# Refining a helical minibinder against RecX

The target is the regulatory protein RecX from a Thermoleophilaceae bacterium, possibly a single domain of it: MPSPDANQRALELAYRTLSTRDRTVAEVRALLERKGVGLEAIDHAVVELTAARFLDDERFARLFTEDKRGIERWGSQRIERDLHRRGVPDHLIEAALAVTDRDDELATAMGLLSAKLPSCGSDRDRDRAWRLLVRKGYEPELAYEAVREHGRRAQPT

The starting design is an 86-residue minibinder: SQDEQNEKFKGYLIYRIKAIIEMIGYIIAQIKKVQKEDKEKPSESLKIIIFFLFKMLKNNLKKLIGFIIYYIKNQPKVAAEKAARQ

The two are predicted to dock like this:
Amino acid sequence: MPSPDANQRALELAYRTLSTRDRTVAEVRALLERKGVGLEAIDHAVVELTAARFLDDERFARLFTEDKRGIERWGSQRIERDLHRRGVPDHLIEAALAVTDRDDELATAMGLLSAKLPSCGSDRDRDRAWRLLVRKGYEPELAYEAVREHGRRAQPT
Amino acid sequence: SQDEQNEKFKGYLIYRIKAIIEMIGYIIAQIKKVQKEDKEKPSESLKIIIFFLFKMLKNNLKKLIGFIIYYIKNQPKVAAEKAARQ
Repeated sequence: MPSPDANQRALELAYRTLSTRDRTVAEVRALLERKGVGLEAIDHAVVELTAARFLDDERFARLFTEDKRGIERWGSQRIERDLHRRGVPDHLIEAALAVTDRDDELATAMGLLSAKLPSCGSDRDRDRAWRLLVRKGYEPELAYEAVREHGRRAQPT
Repeated sequence: SQDEQNEKFKGYLIYRIKAIIEMIGYIIAQIKKVQKEDKEKPSESLKIIIFFLFKMLKNNLKKLIGFIIYYIKNQPKVAAEKAARQ
């Protein structure tokens, strides 16, 4: 059984790291392990922080996805990879990504092209645009559609 | 749909506001613990935890403001096209 002092130290360390940025349960556990906190004290801290709603992987996934999609204009594949790497369970990642439909993601991709590559006339330009979107995490078929539609809007008819 | 996207974004804003309200309630509870220990000096660990709780509150308020700004900038408004009058 962990001592009350070990439990209190675990909470102090966890609140310290949470005060800098949002963390997943897996990230808090890993930090406490690196600080030499015993497993039982880590479990106690995670339980208490979850009950107080300071740890919430579902909330983390939802807000992370909205932030990366809206501000940084990441595609779903990049968001999914990063959420998985940060230890969010797959079903919560799936739920967070399901909030945005394909048409919304296509519009975001086209907005990124308009900001970064406003002229897209040559085959080389279209290939560059497609590679940019794939690097940002857009599905390759959606990236192709965005590049094609972006080029259509730039052509007078 | 933009209407569905707006409702989902409003839901995220409400969710963040609820989290902030709960955090304030928890900070108040921790302060009451310090006051309850007035016969003996409160532990330094408890004071440190309260300090970090206020930092968390500040950061969550900044994030709420950022999401409000994001919401305003991404409102689905079709402005009347005035290109023909330029």

The site is mostly helical. RecX offers nonpolar surface at Tyr15, Leu18, Leu63, Ile71 and the loop residue Phe54, among charged residues such as Glu12, Arg53, Arg59 and Glu66. The binder's first helix lies along target residues 52 to 66, while its second covers target residues 12 to 22 and reaches Ile71.

Nothing here is measured in a lab: every structure is computed, and each effect is judged from the predicted interface. Each trial makes replacements in the parent sequence, the best binder so far, and is compared with it.

## Trial 1: Ile49Val and Phe52Gln

Ile49Val with Phe52Gln is predicted to destabilize the complex. In the parent sequence, these second-helix residues cover target Tyr15, with Ile49 also touching Glu12 and Phe52 touching Arg16 and Ser19. The variant has no reliable docked structure, so its contacts are unknown. Both replacements remove nonpolar surface, a plausible cause, and both are dropped.

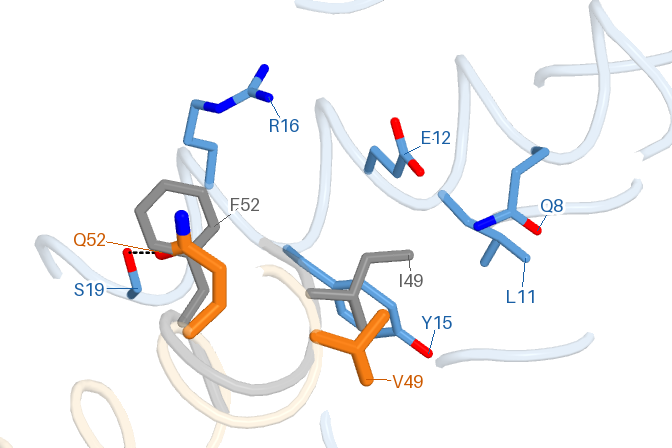
Phe52Gln and Ile49Val near target Glu12, Tyr15, Arg16 and Ser19, with old side chains in gray, new ones in orange and target residues in blue. These views use one predicted model apiece and draw its polar contacts as dashes; the description keeps to bonds found in a majority of the models.

## Trial 2: Ala19Gln

Ala19Gln is predicted to stabilize the complex. Alanine at this first-helix position makes no consistent contact, whereas glutamine lies against target Arg59 and hydrogen-bonds to it. The longer polar side chain probably helps by spanning a gap. Gln19 joins the parent sequence.

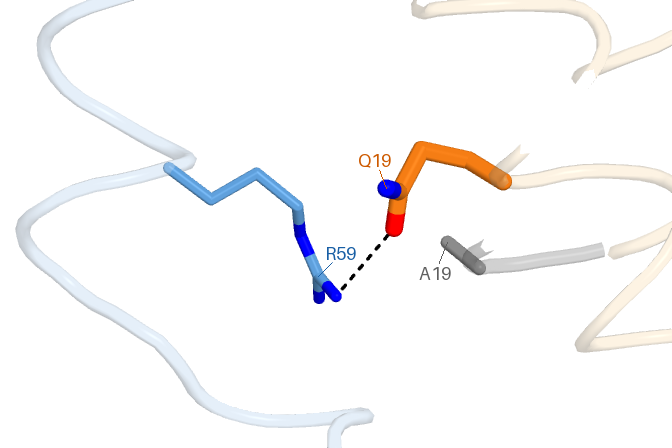
Ala19Gln beside target Arg59.

## Trial 3: Met23Leu and Phe52Trp

With Met23Leu and Phe52Trp, predicted stability is essentially unchanged. Leucine keeps the first helix's contact with target Phe54, and tryptophan keeps those with target Tyr15, Arg16 and Ser19. Binder Tyr26 and Ile48 also gain contacts, without net benefit. Similar chemistry seems tolerated at both positions, but neither replacement is kept.

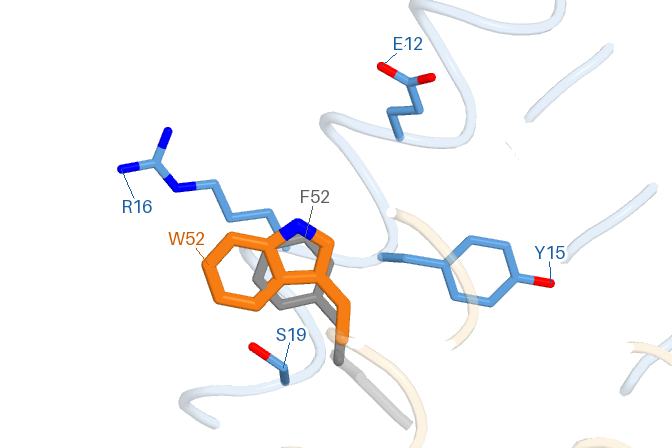
Phe52Trp near target Glu12, Tyr15, Arg16 and Ser19.

## Trial 4: Lys8Arg, Ile49Leu and Phe52Leu

Combining Lys8Arg, Ile49Leu and Phe52Leu destabilizes the predicted complex. Position 8, in the first helix, switches its salt bridge from target Asp104 to Glu66. Leu49 loses target Glu12, Leu52 loses target Ser19, and binder Ser45 no longer hydrogen-bonds to target Glu12. Hydrophobicity alone may be insufficient without the matching shape, though the three effects cannot be separated. All are discarded.

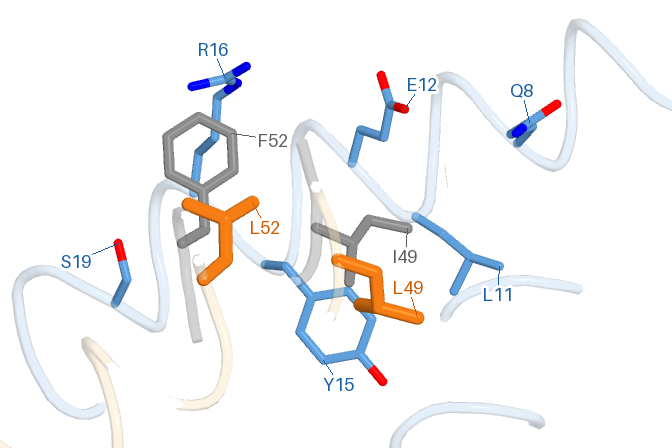
Phe52Leu and Ile49Leu near target Glu12, Tyr15, Arg16 and Ser19.

## Trial 5: Leu53Phe

Leu53Phe is predicted to destabilize the complex severely. From the second helix, leucine touches both Tyr15 and Phe54 of the target. Phenylalanine retains only Phe54, and a new contact between binder Ile48 and target Glu12 does not compensate. The rigid ring probably fits poorly between the two target aromatics, so Leu53 stays.

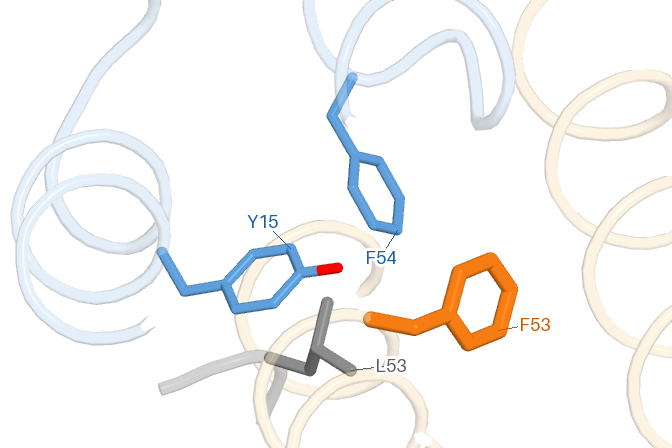
Leu53Phe with target Tyr15 and Phe54.

## Trial 6: Tyr12Phe and Phe52Asn

The pair Tyr12Phe and Phe52Asn is predicted to destabilize the complex. In the first helix, Phe12 still rests on target Leu63 and Glu66 but lacks the hydroxyl that bonded to Asp67. The small, polar Asn52 loses target Ser19. Elsewhere, binder Phe67 leaves target Ile71, while binder Ile48 gains target Glu12. Either replacement could be responsible, although this is another setback accompanying removal of the ring at position 52. The parent sequence stands.

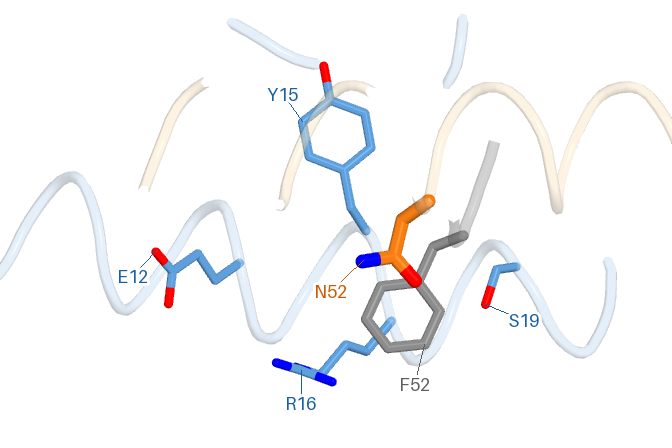
Phe52Asn near target Glu12, Tyr15, Arg16 and Ser19.

## Trial 7: Met23Ala and Lys55Leu

Met23Ala plus Lys55Leu brings a large predicted destabilization. Binder Met23 had covered target Phe54, and Lys55, in the second helix, had rested on target Ser19. No dependable binding arrangement emerges for the variant. Alanine may leave Phe54 uncovered, or leucine may suit the polar surroundings of Ser19 poorly. Neither is retained.

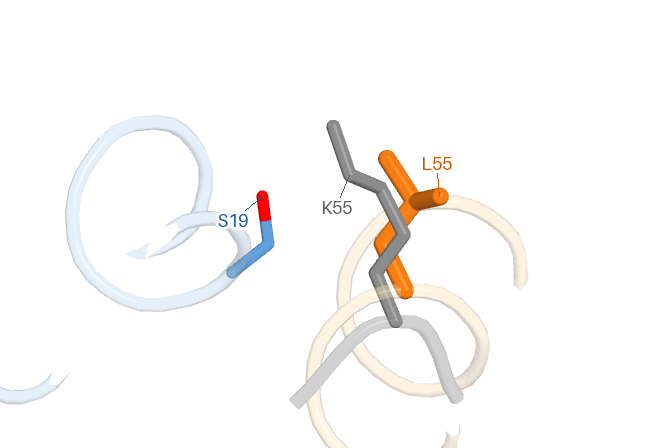
Lys55Leu beside target Ser19.

## Trial 8: Glu22Ser

Glu22Ser leaves predicted stability about where it was. The first-helix glutamate forms a salt bridge with target Arg53, while serine makes no lasting contact. That bridge apparently contributes little, as is common for charge pairs that compete with water. The parent sequence keeps Glu22.

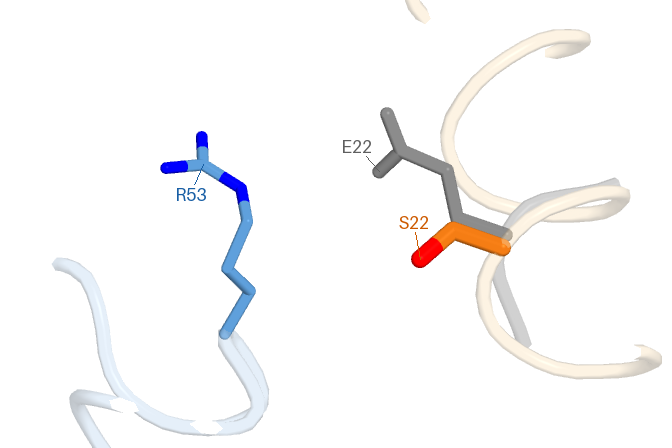
Glu22Ser near target Arg53.

## Trial 9: Gln19Glu

Gln19Glu is predicted to be neutral. Glutamate still lies against target Arg59, exchanging the hydrogen bond for a salt bridge. Since the two similarly sized residues perform alike and alanine does less well, reach seems to matter more than charge. Gln19 remains.

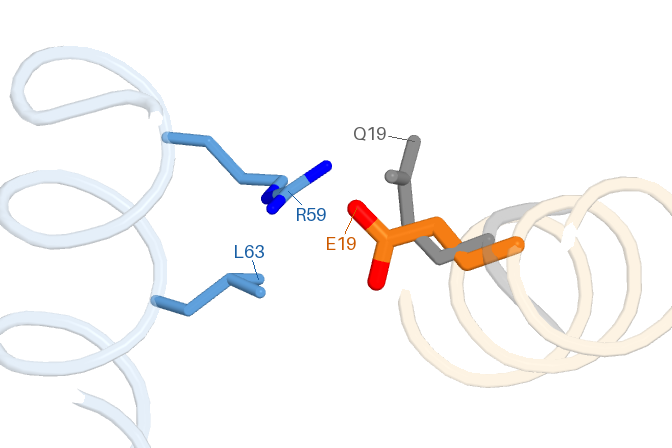
Gln19Glu with target Arg59 and Leu63.

## Trial 10: Tyr12Phe, Phe52Tyr and Tyr70Arg

Together, Tyr12Phe, Phe52Tyr and Tyr70Arg are predicted to stabilize the complex. Phe12 gives up target Leu63 and Asp67 and sits on Arg62 and Glu66. Tyr52 preserves the ring's contacts with target Tyr15, Arg16 and Ser19. Arg70, in the second helix, loses a hydrogen bond to the backbone of target Gly70 but touches Gly70 and Ile71 and forms a salt bridge with Glu66.

Binder Arg16 also pairs with target Glu66, and binder Phe67 moves there from target Ile71. Positive charge around this acidic residue may help, though no replacement can be credited alone. All three are carried forward.

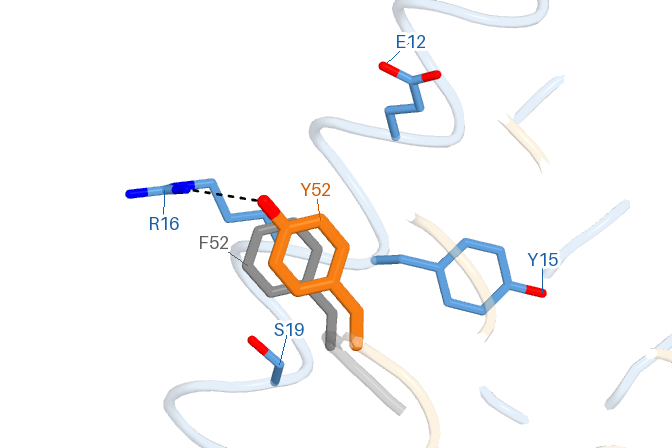
Phe52Tyr near target Glu12, Tyr15, Arg16 and Ser19.

## Trial 11: Phe9Tyr

Phe9Tyr has no appreciable predicted effect. Neither ring at this first-helix position steadily touches the target. Binder Gln19 loses its hydrogen bond to target Arg59, suggesting that this bond is dispensable. The replacement is set aside.

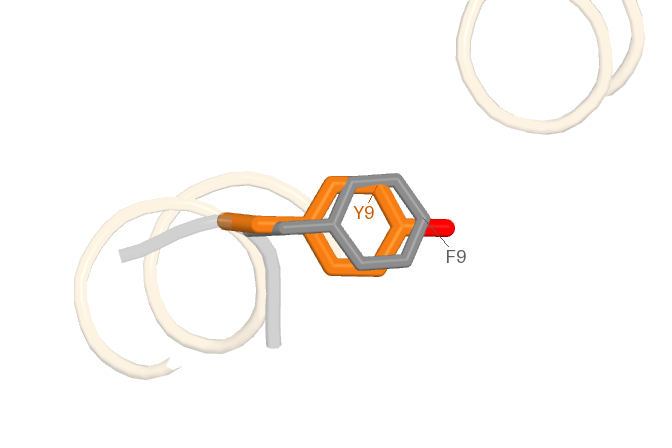
Phe9Tyr, with no target residue close enough to be drawn.

## Trial 12: Asn59His

Predicted stability holds level with Asn59His. The second-helix asparagine hydrogen-bonds to the backbone of target Ser19, whereas histidine touches Thr20 and bonds to Asp22. Binder Lys63 gains a salt bridge with target Asp67, while binder Phe12, Gln19 and Lys55 lose interactions. Gains and losses may cancel, and Asn59 is kept.

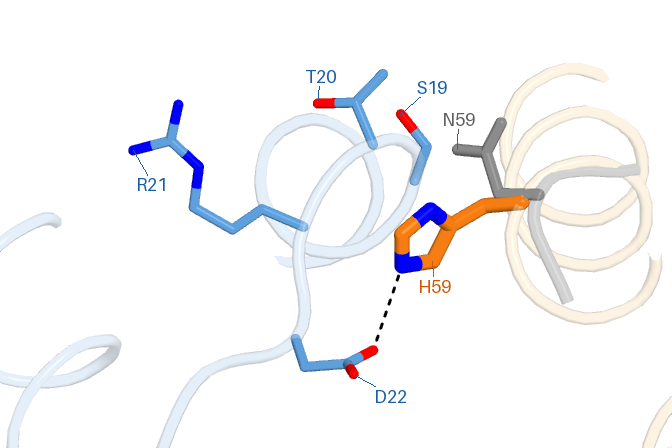
Asn59His near target Ser19, Thr20, Arg21 and Asp22.

## Trial 13: Tyr15His, Leu53Ile and Met56Tyr

The set Tyr15His, Leu53Ile and Met56Tyr is predicted to destabilize the complex strongly. Binder Tyr15, in the first helix, lies across target Arg59, Arg62 and Leu63, but histidine makes only a hydrogen bond to Arg62. In the second helix, Ile53 keeps target Tyr15 and Phe54, and Tyr56 keeps Leu18, Ser19 and Phe54.

The binder shifts, and its Phe12, Arg16 and Gln19 lose interactions, although its Phe67 regains target Ile71. Lost packing at binder position 15 is one possible cause, and altered shape at 53 or 56 is another. All three are rejected.

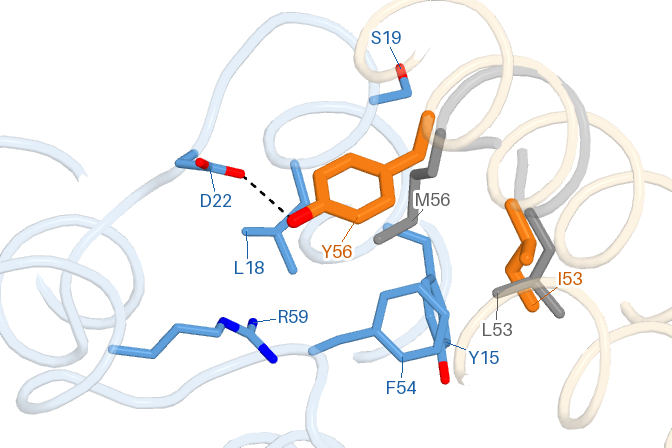
Met56Tyr and Leu53Ile near target Tyr15, Leu18, Ser19 and Phe54.

## Trial 14: Tyr26Leu and Glu44Gln

A large predicted stabilization follows Tyr26Leu with Glu44Gln. Binder Tyr26, in the first helix, had hydrogen-bonded to target Tyr15 and touched Ala52 and Phe54. Leucine instead rests on target Arg53. Position 44, in the second helix, has no regular contact before or after.

The binder repositions. Its Phe12 moves from target Arg62 onto Asp67 and Ile71, its Tyr15 leaves target Arg59 and hydrogen-bonds to Arg62, and its Glu4 no longer sits near the like-charged target Asp104. The smaller leucine may permit better seating, but removing the charge at 44 could also contribute. Both enter the parent sequence.

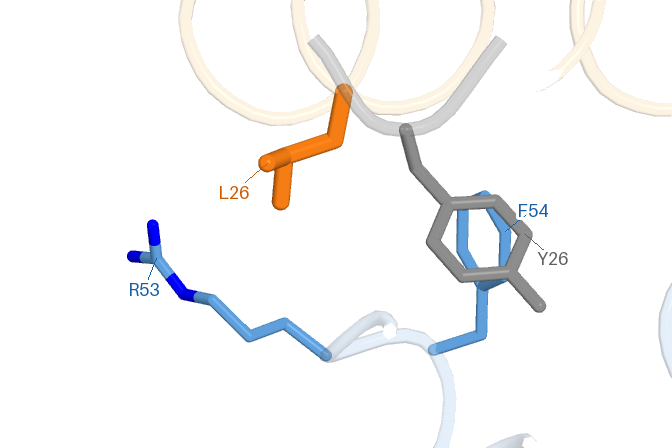
Tyr26Leu near target Arg53 and Phe54, with the old binder superimposed on the new pose.

## Trial 15: Lys55Arg and Asn59Trp

Lys55Arg and Asn59Trp make little difference to predicted stability. Arg55 adds a hydrogen bond to target Ser19 but approaches the positively charged target Arg16. Trp59 trades a backbone hydrogen bond for packing on target Thr20, Arg21 and Asp22. Binder Ser45 and Tyr52 lose some packing, so the changes may offset one another. Neither is adopted.

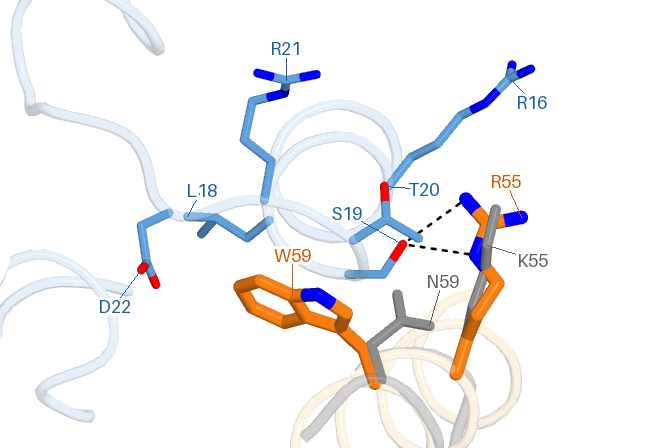
Asn59Trp and Lys55Arg near target Arg16, Ser19, Thr20, Arg21 and Asp22.

## What RecX wants from a binder

The best design comes from trial 14 and carries Tyr12Phe, Ala19Gln, Tyr26Leu, Glu44Gln, Phe52Tyr and Tyr70Arg. Its interface is modelled with confidence, and it is predicted to form a far more stable complex than the starting design.

Its sequence is: SQDEQNEKFKGFLIYRIKQIIEMIGLIIAQIKKVQKEDKEKPSQSLKIIIFYLFKMLKNNLKKLIGFIIRYIKNQPKVAAEKAARQ

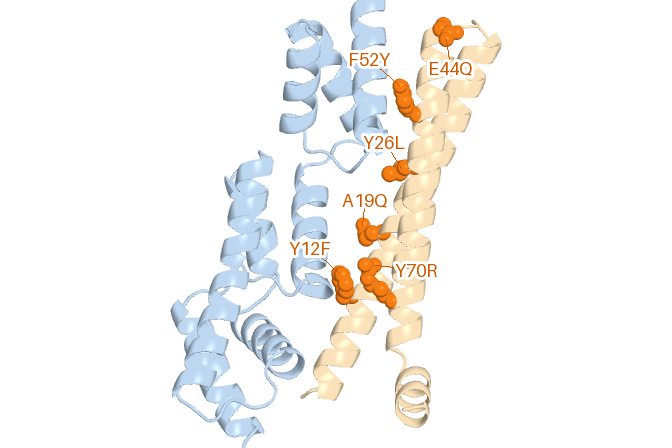
The final complex, with the target in pale blue, the binder in pale orange and side chains that differ from the start as orange spheres.

The predictions favor close nonpolar packing around target Tyr15 and Phe54, supplied by binder Met23, Ile27, Ile49, Leu53 and Met56. They also favor an aromatic ring at binder position 52, over target Tyr15, Arg16 and Ser19, although that position is never varied alone.

Along target residues 62 to 71, the preferred binder has rings at 12 and 15, arginines at 16 and 70, and a polar side chain longer than alanine at 19, which finally rests on target Leu63. Leucine at binder position 26 is favored in combination with glutamine at 44. Binder positions 9, 22 and 59 appear more forgiving.

The clearest thing to avoid is phenylalanine at binder position 53. With less certainty, because they come in combinations, the predictions also disfavor nonaromatic residues at 52, alanine at 23 and histidine at 15. Overall, they favor a close fit on this target over simply adding salt bridges or bulk.